# A nanobody interface with a Roadblock/LAMTOR2 domain protein

Target, a Roadblock/LAMTOR2 domain-containing protein from Bdelloidea: MTLPQLFAHIDGIEAVLVLDKDGTPILKLPTAEIVDQLDLQTIIPSAQTLQDQSQRTNLKKLKTIVTYWSARQIITYNVPPLVFIIAADTTVNTGALLNLYTDFQTIATENFTNKS

Starting binder, a 125-residue nanobody (VHH): QVQLQESGGGLVQAGGSLRLSCAASGRTSRIYVMGWFRQAPGKEREFVAAIRLRGGSTKYVDSVKGRFTISRDNSKNTVYLEMNSLKPEDTAVYYCGAAKFETDYSYLEEWYVYWGQGTQVTVSS

Predicted complex (target, then binder):
């Protein structure tokens, strides 16, 4: 499944943001305007703090962070060297969204090997 | 719930011009992007041009920039591809596609959920 196909297969996906290892946005779906209006930059520093604190635990790797907001849910997927962020309407099944982690691993592997 | 019908294909000599039309019918109020793709025999379908129906912004593959123009008539839900300075390598079946989302990535085929049947364009040397 490709990133555009997520929007067709899951009603209620509002946006996808992909960050590189430095936290720089490298992909904004469906448009940069839509992603920027969601103001996801307020979420990113909190996720980075949690990622940093997780290194002090015996829990191994931090995979995902879920936050629920009044209008939407936001899921951050740590898929080195990339970070994926999904914004979705609150009615979308969170478990179904969490299952996208393996799809994001595939996408990261293909793009990490510089396939077009 | 959306049907796309291409027209305007045909046989033309190199250097010639053609204008393709794509008429959309049905529930067109949910269509935000329309585009043209083409497929030569034995090759994968490739992006040619796209237009956002709101605002009218366009994208083109590099090989057609300056020769092809995509435009729209939203009152009739019709998109046009004006093809000038045609070359034999432009020979292909041209498909019209429609997408239900505005996107910065209209060159990606995966955004298009409705497709026409295609119209043949043949450019002879």
């Amino acid at each position: 499944m490709t990133l555009p196909q997520l929007f067709a297969h899951i009603d209620g996906i509002e946006a996808v943001l992909v960050l590189d290892k430095d936290g720089t946005p490298i992909l904004k779906l469906p448009t940069a305007e839509i992603v920027d209006q969601l103001d996801l930059q307020t979420i990113i520093p909190s996720a980075q703090t949690l990622q940093d604190q997780s290194q002090r635990t015996n829990l191994k790797k931090l995979k995902t962070i879920v936050t629920y907001w009044s209008a939407r849910q936001i899921i951050t997927y740590n898929v080195p060297p990339l970070v994926f962020i999904i914004a979705a309407d609150t009615t979308v099944n969170t478990g179904a969204l969490l299952n996208l982690y393996t799809d994001f691993q595939t996408i990261a592997t293909e793009n990490f090997t510089n396939k077009s | 719930q959306v049907q796309l019908q291409e027209s305007g294909g045909g046989l033309v000599q190199a250097g010639g011009s053609l204008r393709l039309s794509c008429a959309a019918s049905g529930r067109t109020s949910r269509i935000y992007v329309m585009g043209w793709f083409r497929q030569a025999p034995g090759k994968e379908r490739e992006f040619v041009a796209a237009i956002r129906l709101r605002g009218g912004s366009t994208k083109y593959v590099d090989s057609v920039k300056g020769r092809f123009t995509i435009s729209r008539d939203n009152s009739k839900n019709t998109v046009y591809l004006e093809m000038n300075s045609l070359k034999p390598e432009d020979t292909a079946v041209y498909y019209c596609g429609a997408a239900k989302f505005e996107t910065d990535y209209s060159y990606l085929e995966e955004w298009y959920v409705y497709w026409g049947q295609g119209t043949q364009v043949t450019v002879s040397s």

The site includes target helix residues P4, Q5, F7 and A8, loop residues T2 and D11, and a strand, L27 to L29, that leads into P30, T31 and A32. The starting binder engages it through CDR3. Binder F101, Y105 and W111 cover a largely nonpolar patch, E110 lies near the target's N terminus, and T103, D104 and Y105 form hydrogen bonds to the target backbone.

All structures are computed models, and all binding outcomes are predictions drawn from them rather than measurements. Numbering is sequential along each chain, not by an antibody scheme. Each trial mutates the template, meaning the best binder so far.

## CDR2 and the center of CDR3

Trial 1 introduces R52→T, T103→I and E110→D, and the predicted interface is far worse than the template's. In the template, CDR2 residue R52 grazes target T31, T103 hydrogen-bonds to the backbone of target P30, and E110 rests against target T2 and P4. The variant has no reliable placement, so its contacts are unknown. Isoleucine lacks threonine's hydroxyl, a possible cause that cannot be separated from the other mutations.

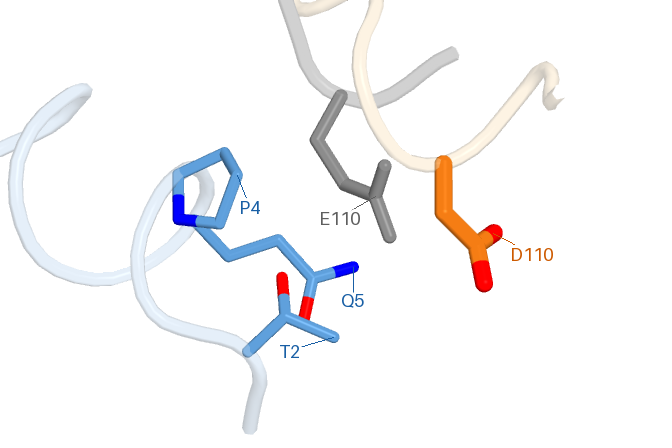
Binder E110→D beside target T2, P4 and Q5, with the old side chain gray, the new one orange and target residues blue. Here and below, any dashes link polar atoms that lie close in one sampled model; a bond that most other predictions lack is treated as absent in the text.

Trial 2 makes R52→Y and T103→M, for which the model expects greatly diminished binding. Neither new side chain can be located with confidence. Methionine is longer than threonine and has no hydroxyl to offer the backbone of target P30, although the ring introduced in CDR2 could also be responsible.

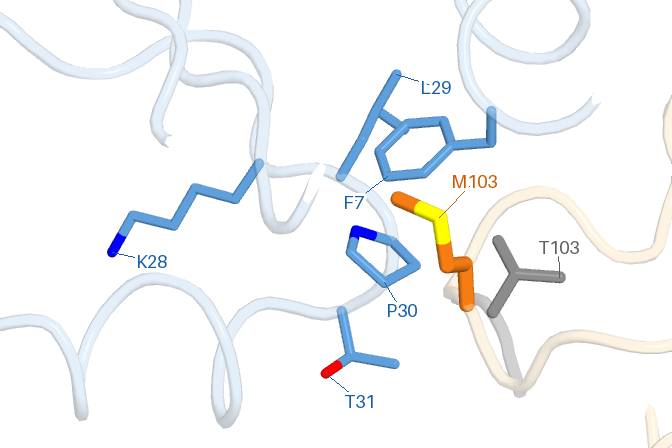
Binder T103→M, overlaid on the template's pose, with target F7, K28, L29, P30 and T31.

Under D104→Y and W111→M in trial 3, predicted affinity falls sharply. Template D104 pairs its backbone with that of target P30, lies against T31 and hydrogen-bonds to the A32 backbone. Binder W111 spans target P4, F7, L29 and P30. The variant's pose is uncertain, but tyrosine may crowd the target loop, and methionine probably covers less nonpolar surface than an indole ring.

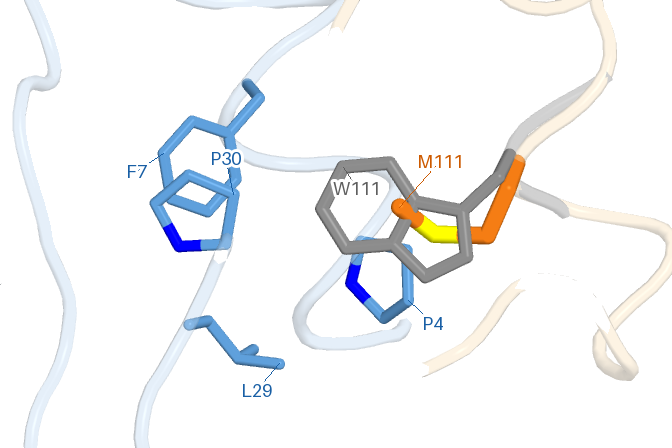
Binder W111→M, overlaid on the template's pose, with target P4, F7, L29 and P30.

## The target's N-terminal helix and the binder's periphery

In trial 4, F101→M and E110→D appear favorable to predicted binding. Binder F101 contacts only target F7, whereas the flexible M101 reaches both F7 and P30. The shorter acid, D110, keeps its predecessor's contacts with target T2 and P4, adds Q5 and gains a hydrogen bond to T2. Either mutation could account for the gain, and both enter the template.

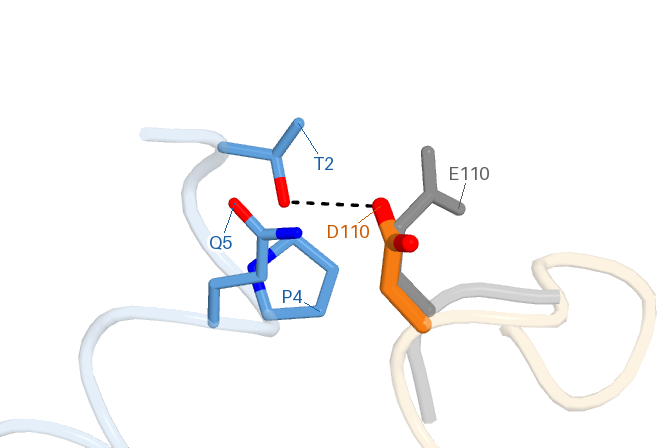
Binder E110→D with target T2, P4 and Q5.

With Y32→S, A99→V and E109→A in trial 5, the binder is predicted to bind worse. None of the original residues, Y32 in CDR1 or A99 and E109 in CDR3, touches the target consistently, and the variant cannot be placed reliably. The contacts do not explain this loss.

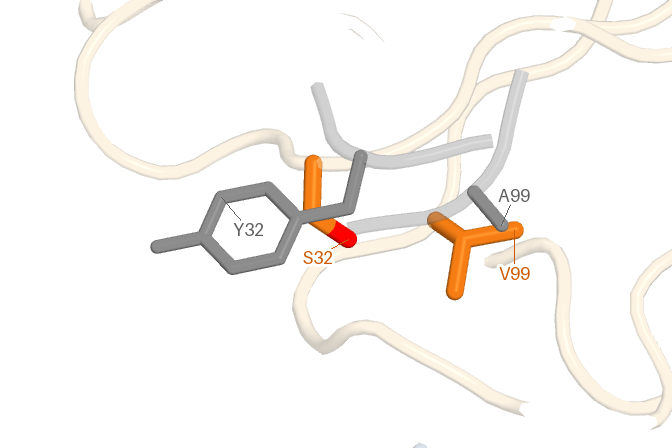
Binder Y32→S and A99→V, with no target residue near enough to draw.

Carrying L108→N and V113→T in trial 6, the binder is severely impaired in modeled binding. Both mutations make CDR3 more polar, but template L108 only brushes target P4, and V113 has no steady partner. No dependable pose emerges, and such slight original contacts cannot account for the size of the drop.

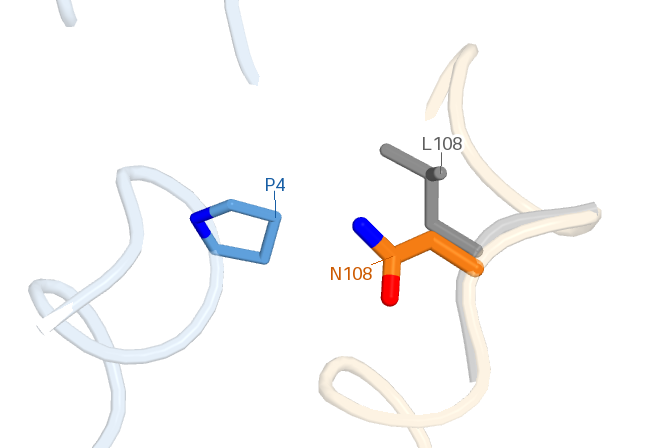
Binder L108→N, overlaid on the template's pose, with target P4.

## The target strand and the loop at P30

Trial 7 combines D104→A and L108→I, giving a computed interface far poorer than the template's. Alanine removes the carboxylate beside target T31 and A32, while isoleucine keeps a nonpolar group near target P4. The change at binder position 104 seems the likelier cause, though the variant's geometry is unresolved.

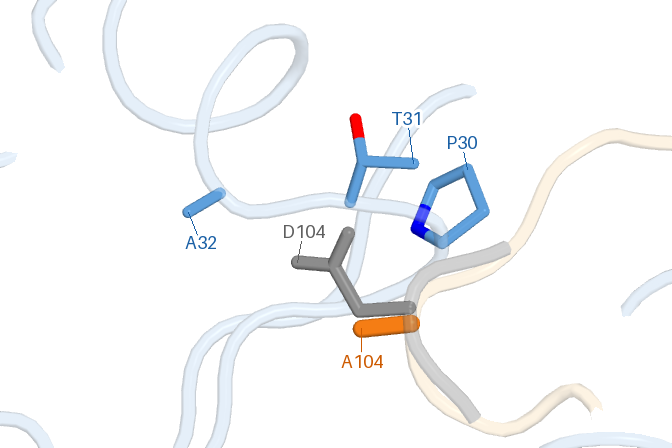
Binder D104→A, overlaid on the template's pose, with target P30, T31 and A32.

Given R52→N, Y105→L and L108→V in trial 8, the model expects much weaker binding. Template Y105 lies along target L27, K28 and L29 and hydrogen-bonds to the K28 backbone, whereas binder R52 and L108 make only marginal contacts. The new contacts are uncertain. Leucine remains hydrophobic but may be too short to cover the strand as the aromatic ring does.

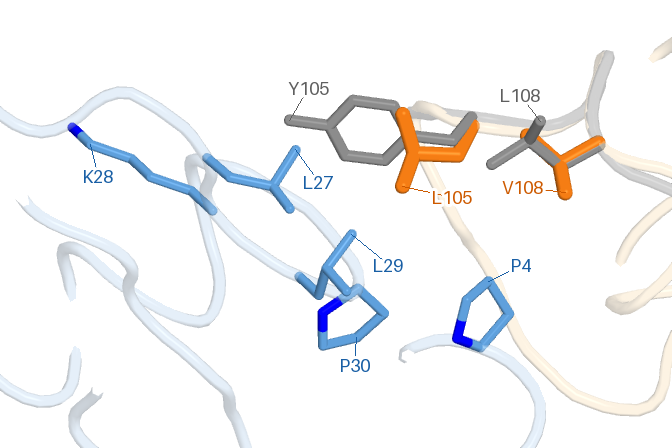
Binder Y105→L and L108→V, overlaid on the template's pose, with target P4 and L27 to P30.

Under M101→F and D104→H in trial 9, predicted affinity drops steeply, and no reliable complex results. The reversion removes the methionine that bridges target F7 and P30, but phenylalanine is accommodated in the starting binder. Suspicion therefore falls more on histidine, whose ring may fit poorly where aspartate meets target P30 to A32.

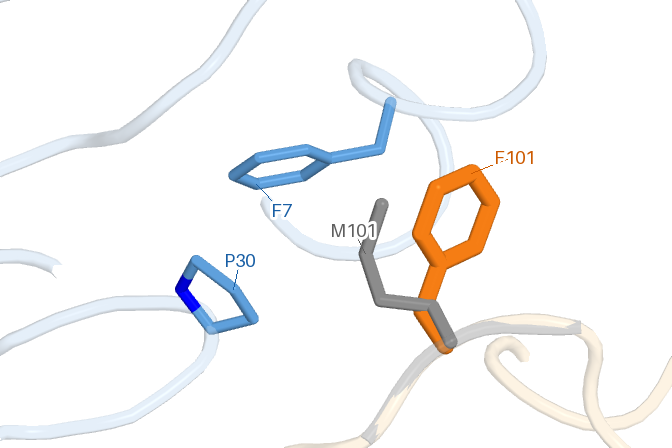
Binder M101→F, overlaid on the template's pose, with target F7 and P30.

## The rim and the aromatic contacts

In trial 10, Y32→S and L108→N seem favorable to modeled binding, and both join the template. Binder S32, like the tyrosine, has no steady target contact, and N108 skims target P4 as leucine does. Binder Y105 loses its hydrogen bond to the target K28 backbone, so the contacts leave the gain unexplained. Both mutations also occur in poorer variants (trials 5 and 6), which suggests that their effects depend on accompanying changes.

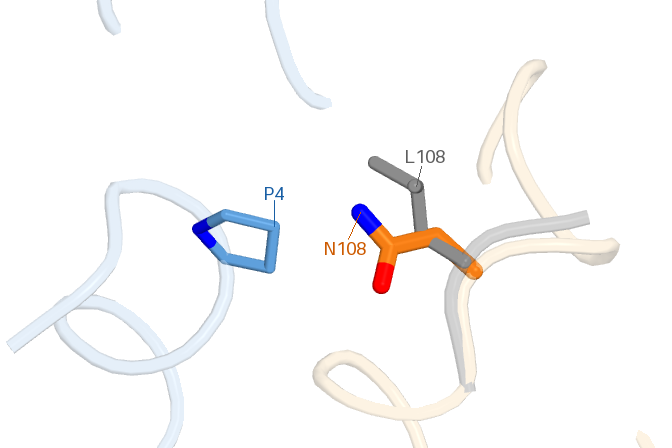
Binder L108→N with target P4.

With D104→N, Y105→S and W111→F in trial 11, the binder is expected to bind far worse. Serine removes the ring that lies on target L27 and L29, phenylalanine shrinks the one covering target P4, F7, L29 and P30, and asparagine removes the charge beside target T31. Lost nonpolar coverage is a reasonable inference, although there is no trustworthy pose to confirm it.

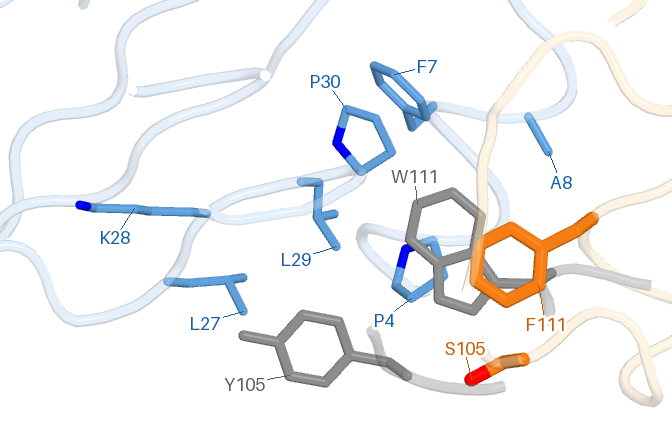
Binder W111→F and Y105→S with target P4, F7, A8 and L27 to P30.

Carrying R52→S and A99→V in trial 12, the binder is essentially unchanged in predicted binding. Serine gives up arginine's faint contact with target T31, and binder position 99 has no steady contact before or after. Elsewhere, binder K100 gains a salt bridge with target D11, while binder D110 loses its packing against target T2. These shifts may offset each other, and the template is retained.

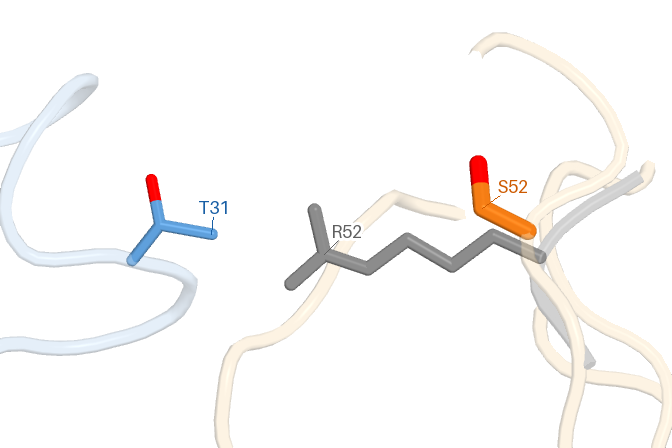
Binder R52→S with target T31.

## The center and flanks of CDR3

Trial 13 introduces M101→A and D104→G, and the modeled interface is much worse than the template's. Alanine is probably too short to bridge target F7 and P30. Glycine could in principle keep the backbone pairing with target P30, but it offers T31 no side chain and may loosen CDR3. The variant's actual arrangement is undetermined.

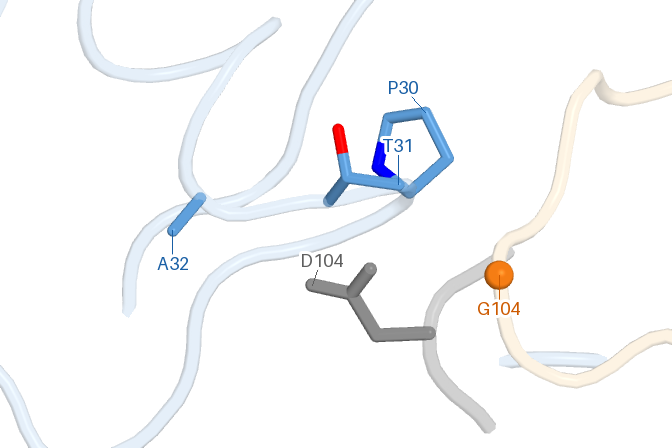
Binder D104→G with target P30, T31 and A32.

Given R54→K, S106→P and V113→T in trial 14, the model expects about the same binding, and the template stands. Binder positions 54, in CDR2, and 106, in CDR3, lack steady target contacts in either form, and T113 grazes target A8 just as valine does. The salt bridge between binder K100 and target D11 reappears, again without a clear benefit.

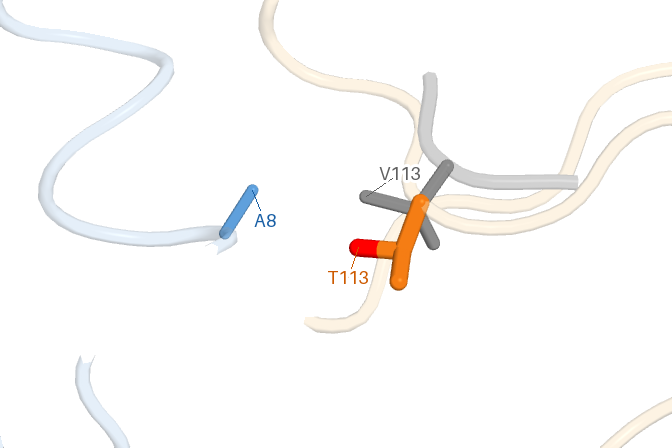
Binder V113→T with target A8.

Under E102→D, D104→Y and D110→L in trial 15, computed affinity falls far below the template's. Binder E102 only brushes target P30 and T31, so the other mutations seem more consequential. Leucine cannot reproduce an aspartate side chain's hydrogen bond to target T2, and tyrosine again brings bulk to the target loop. The variant's pose is too uncertain to distinguish these effects.

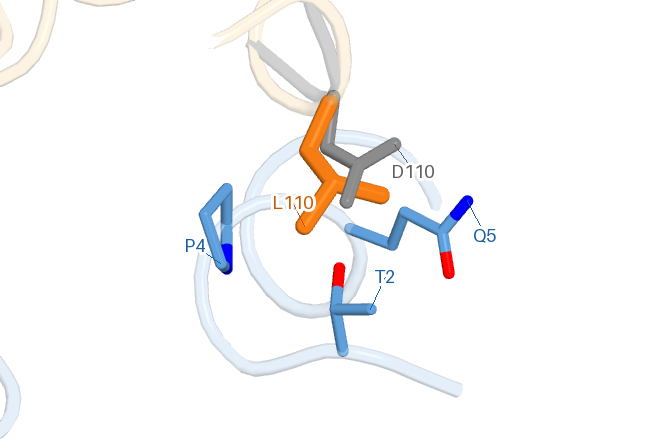
Binder D110→L, overlaid on the template's pose, with target T2, P4 and Q5.

In trial 16, E102→P and T103→V appear strongly unfavorable to predicted binding, with no dependable placement. Template T103 rests on target P30 and hydrogen-bonds to its backbone. Valine has a similar shape but, like isoleucine and methionine earlier, no hydroxyl. Proline may also distort the adjoining binder backbone, so the hydroxyl's role remains an inference.

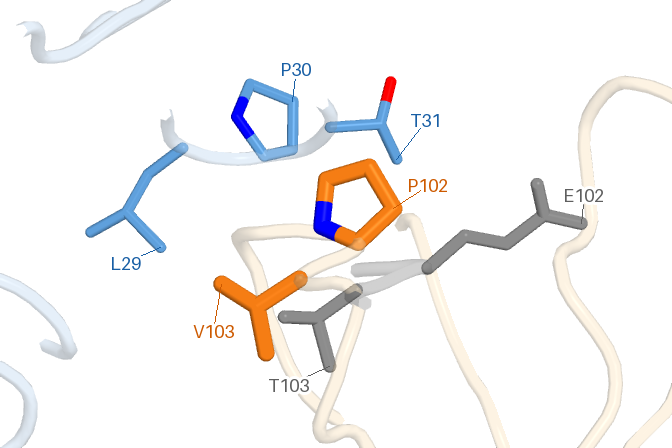
Binder T103→V and E102→P with target L29, P30 and T31.

With R52→S, A99→V and V113→T in trial 17, the binder is predicted to bind better, and all three are kept. Binder S52 and V99 have no steady target contacts, but T113 replaces valine's glancing touch with a hydrogen bond to the target A8 backbone. Binder K100 now hydrogen-bonds to the backbone of target F7, lies against A8 and forms the salt bridge with D11. In exchange, binder T103 loses its packing on target P30, D104 its hydrogen bond to target A32, and Y105 its contact with target L27.

Only V113→T separates this variant from trial 12, so the added hydroxyl appears to help in this setting. The same mutation brings no gain with its partners in trials 6 and 14.

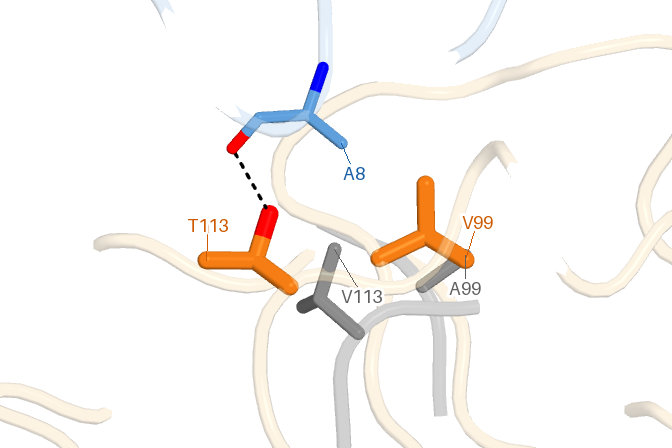
Binder V113→T and A99→V with target A8.

## The whole interface

The best design is that of trial 17, whose predicted binding is far better than the starting binder's. It carries Y32→S, R52→S, A99→V, F101→M, L108→N, E110→D and V113→T.

Final sequence: QVQLQESGGGLVQAGGSLRLSCAASGRTSRISVMGWFRQAPGKEREFVAAISLRGGSTKYVDSVKGRFTISRDNSKNTVYLEMNSLKPEDTAVYYCGAVKMETDYSYNEDWYTYWGQGTQVTVSS

Its interface is modeled with confidence and also takes in target S116. Binder Y105 and N108 lie against this residue, and N108 and W111 hydrogen-bond to its backbone.

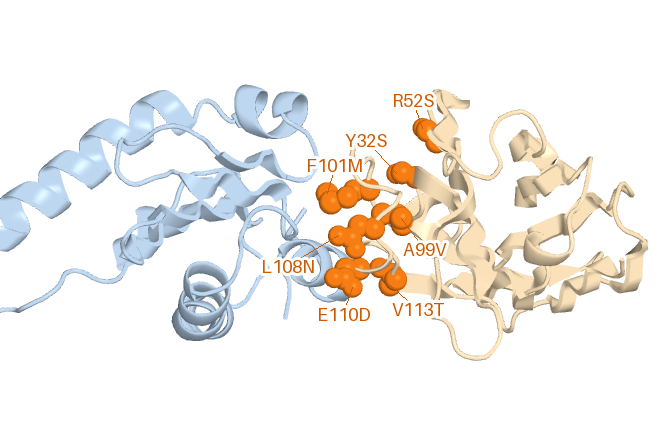
The final complex, with the target pale blue, the binder pale orange and side chains that differ from the start as orange spheres.

The predictions favor a CDR3 that covers target P4, F7, L29 and P30 with large, mostly nonpolar side chains: tryptophan at 111, tyrosine at 105 and methionine at 101. Beside this patch, they favor compact polar residues, with binder T103 and D104 bonding to the target P30 backbone. At the edges, the preferred design pairs binder D110 with target T2, N108 with target S116, T113 with target A8, and the positive K100 with target D11.

The predictions argue against removing the hydroxyl at binder position 103, replacing D104, or shrinking the aromatic residues at 105 and 111. Every such variant fares far worse, although each carries other mutations too. Peripheral binder positions such as 32, 52, 99, 108 and 113 leave more room for change, but are best judged in combination, because the same mutation can accompany either a gain or a loss in predicted binding.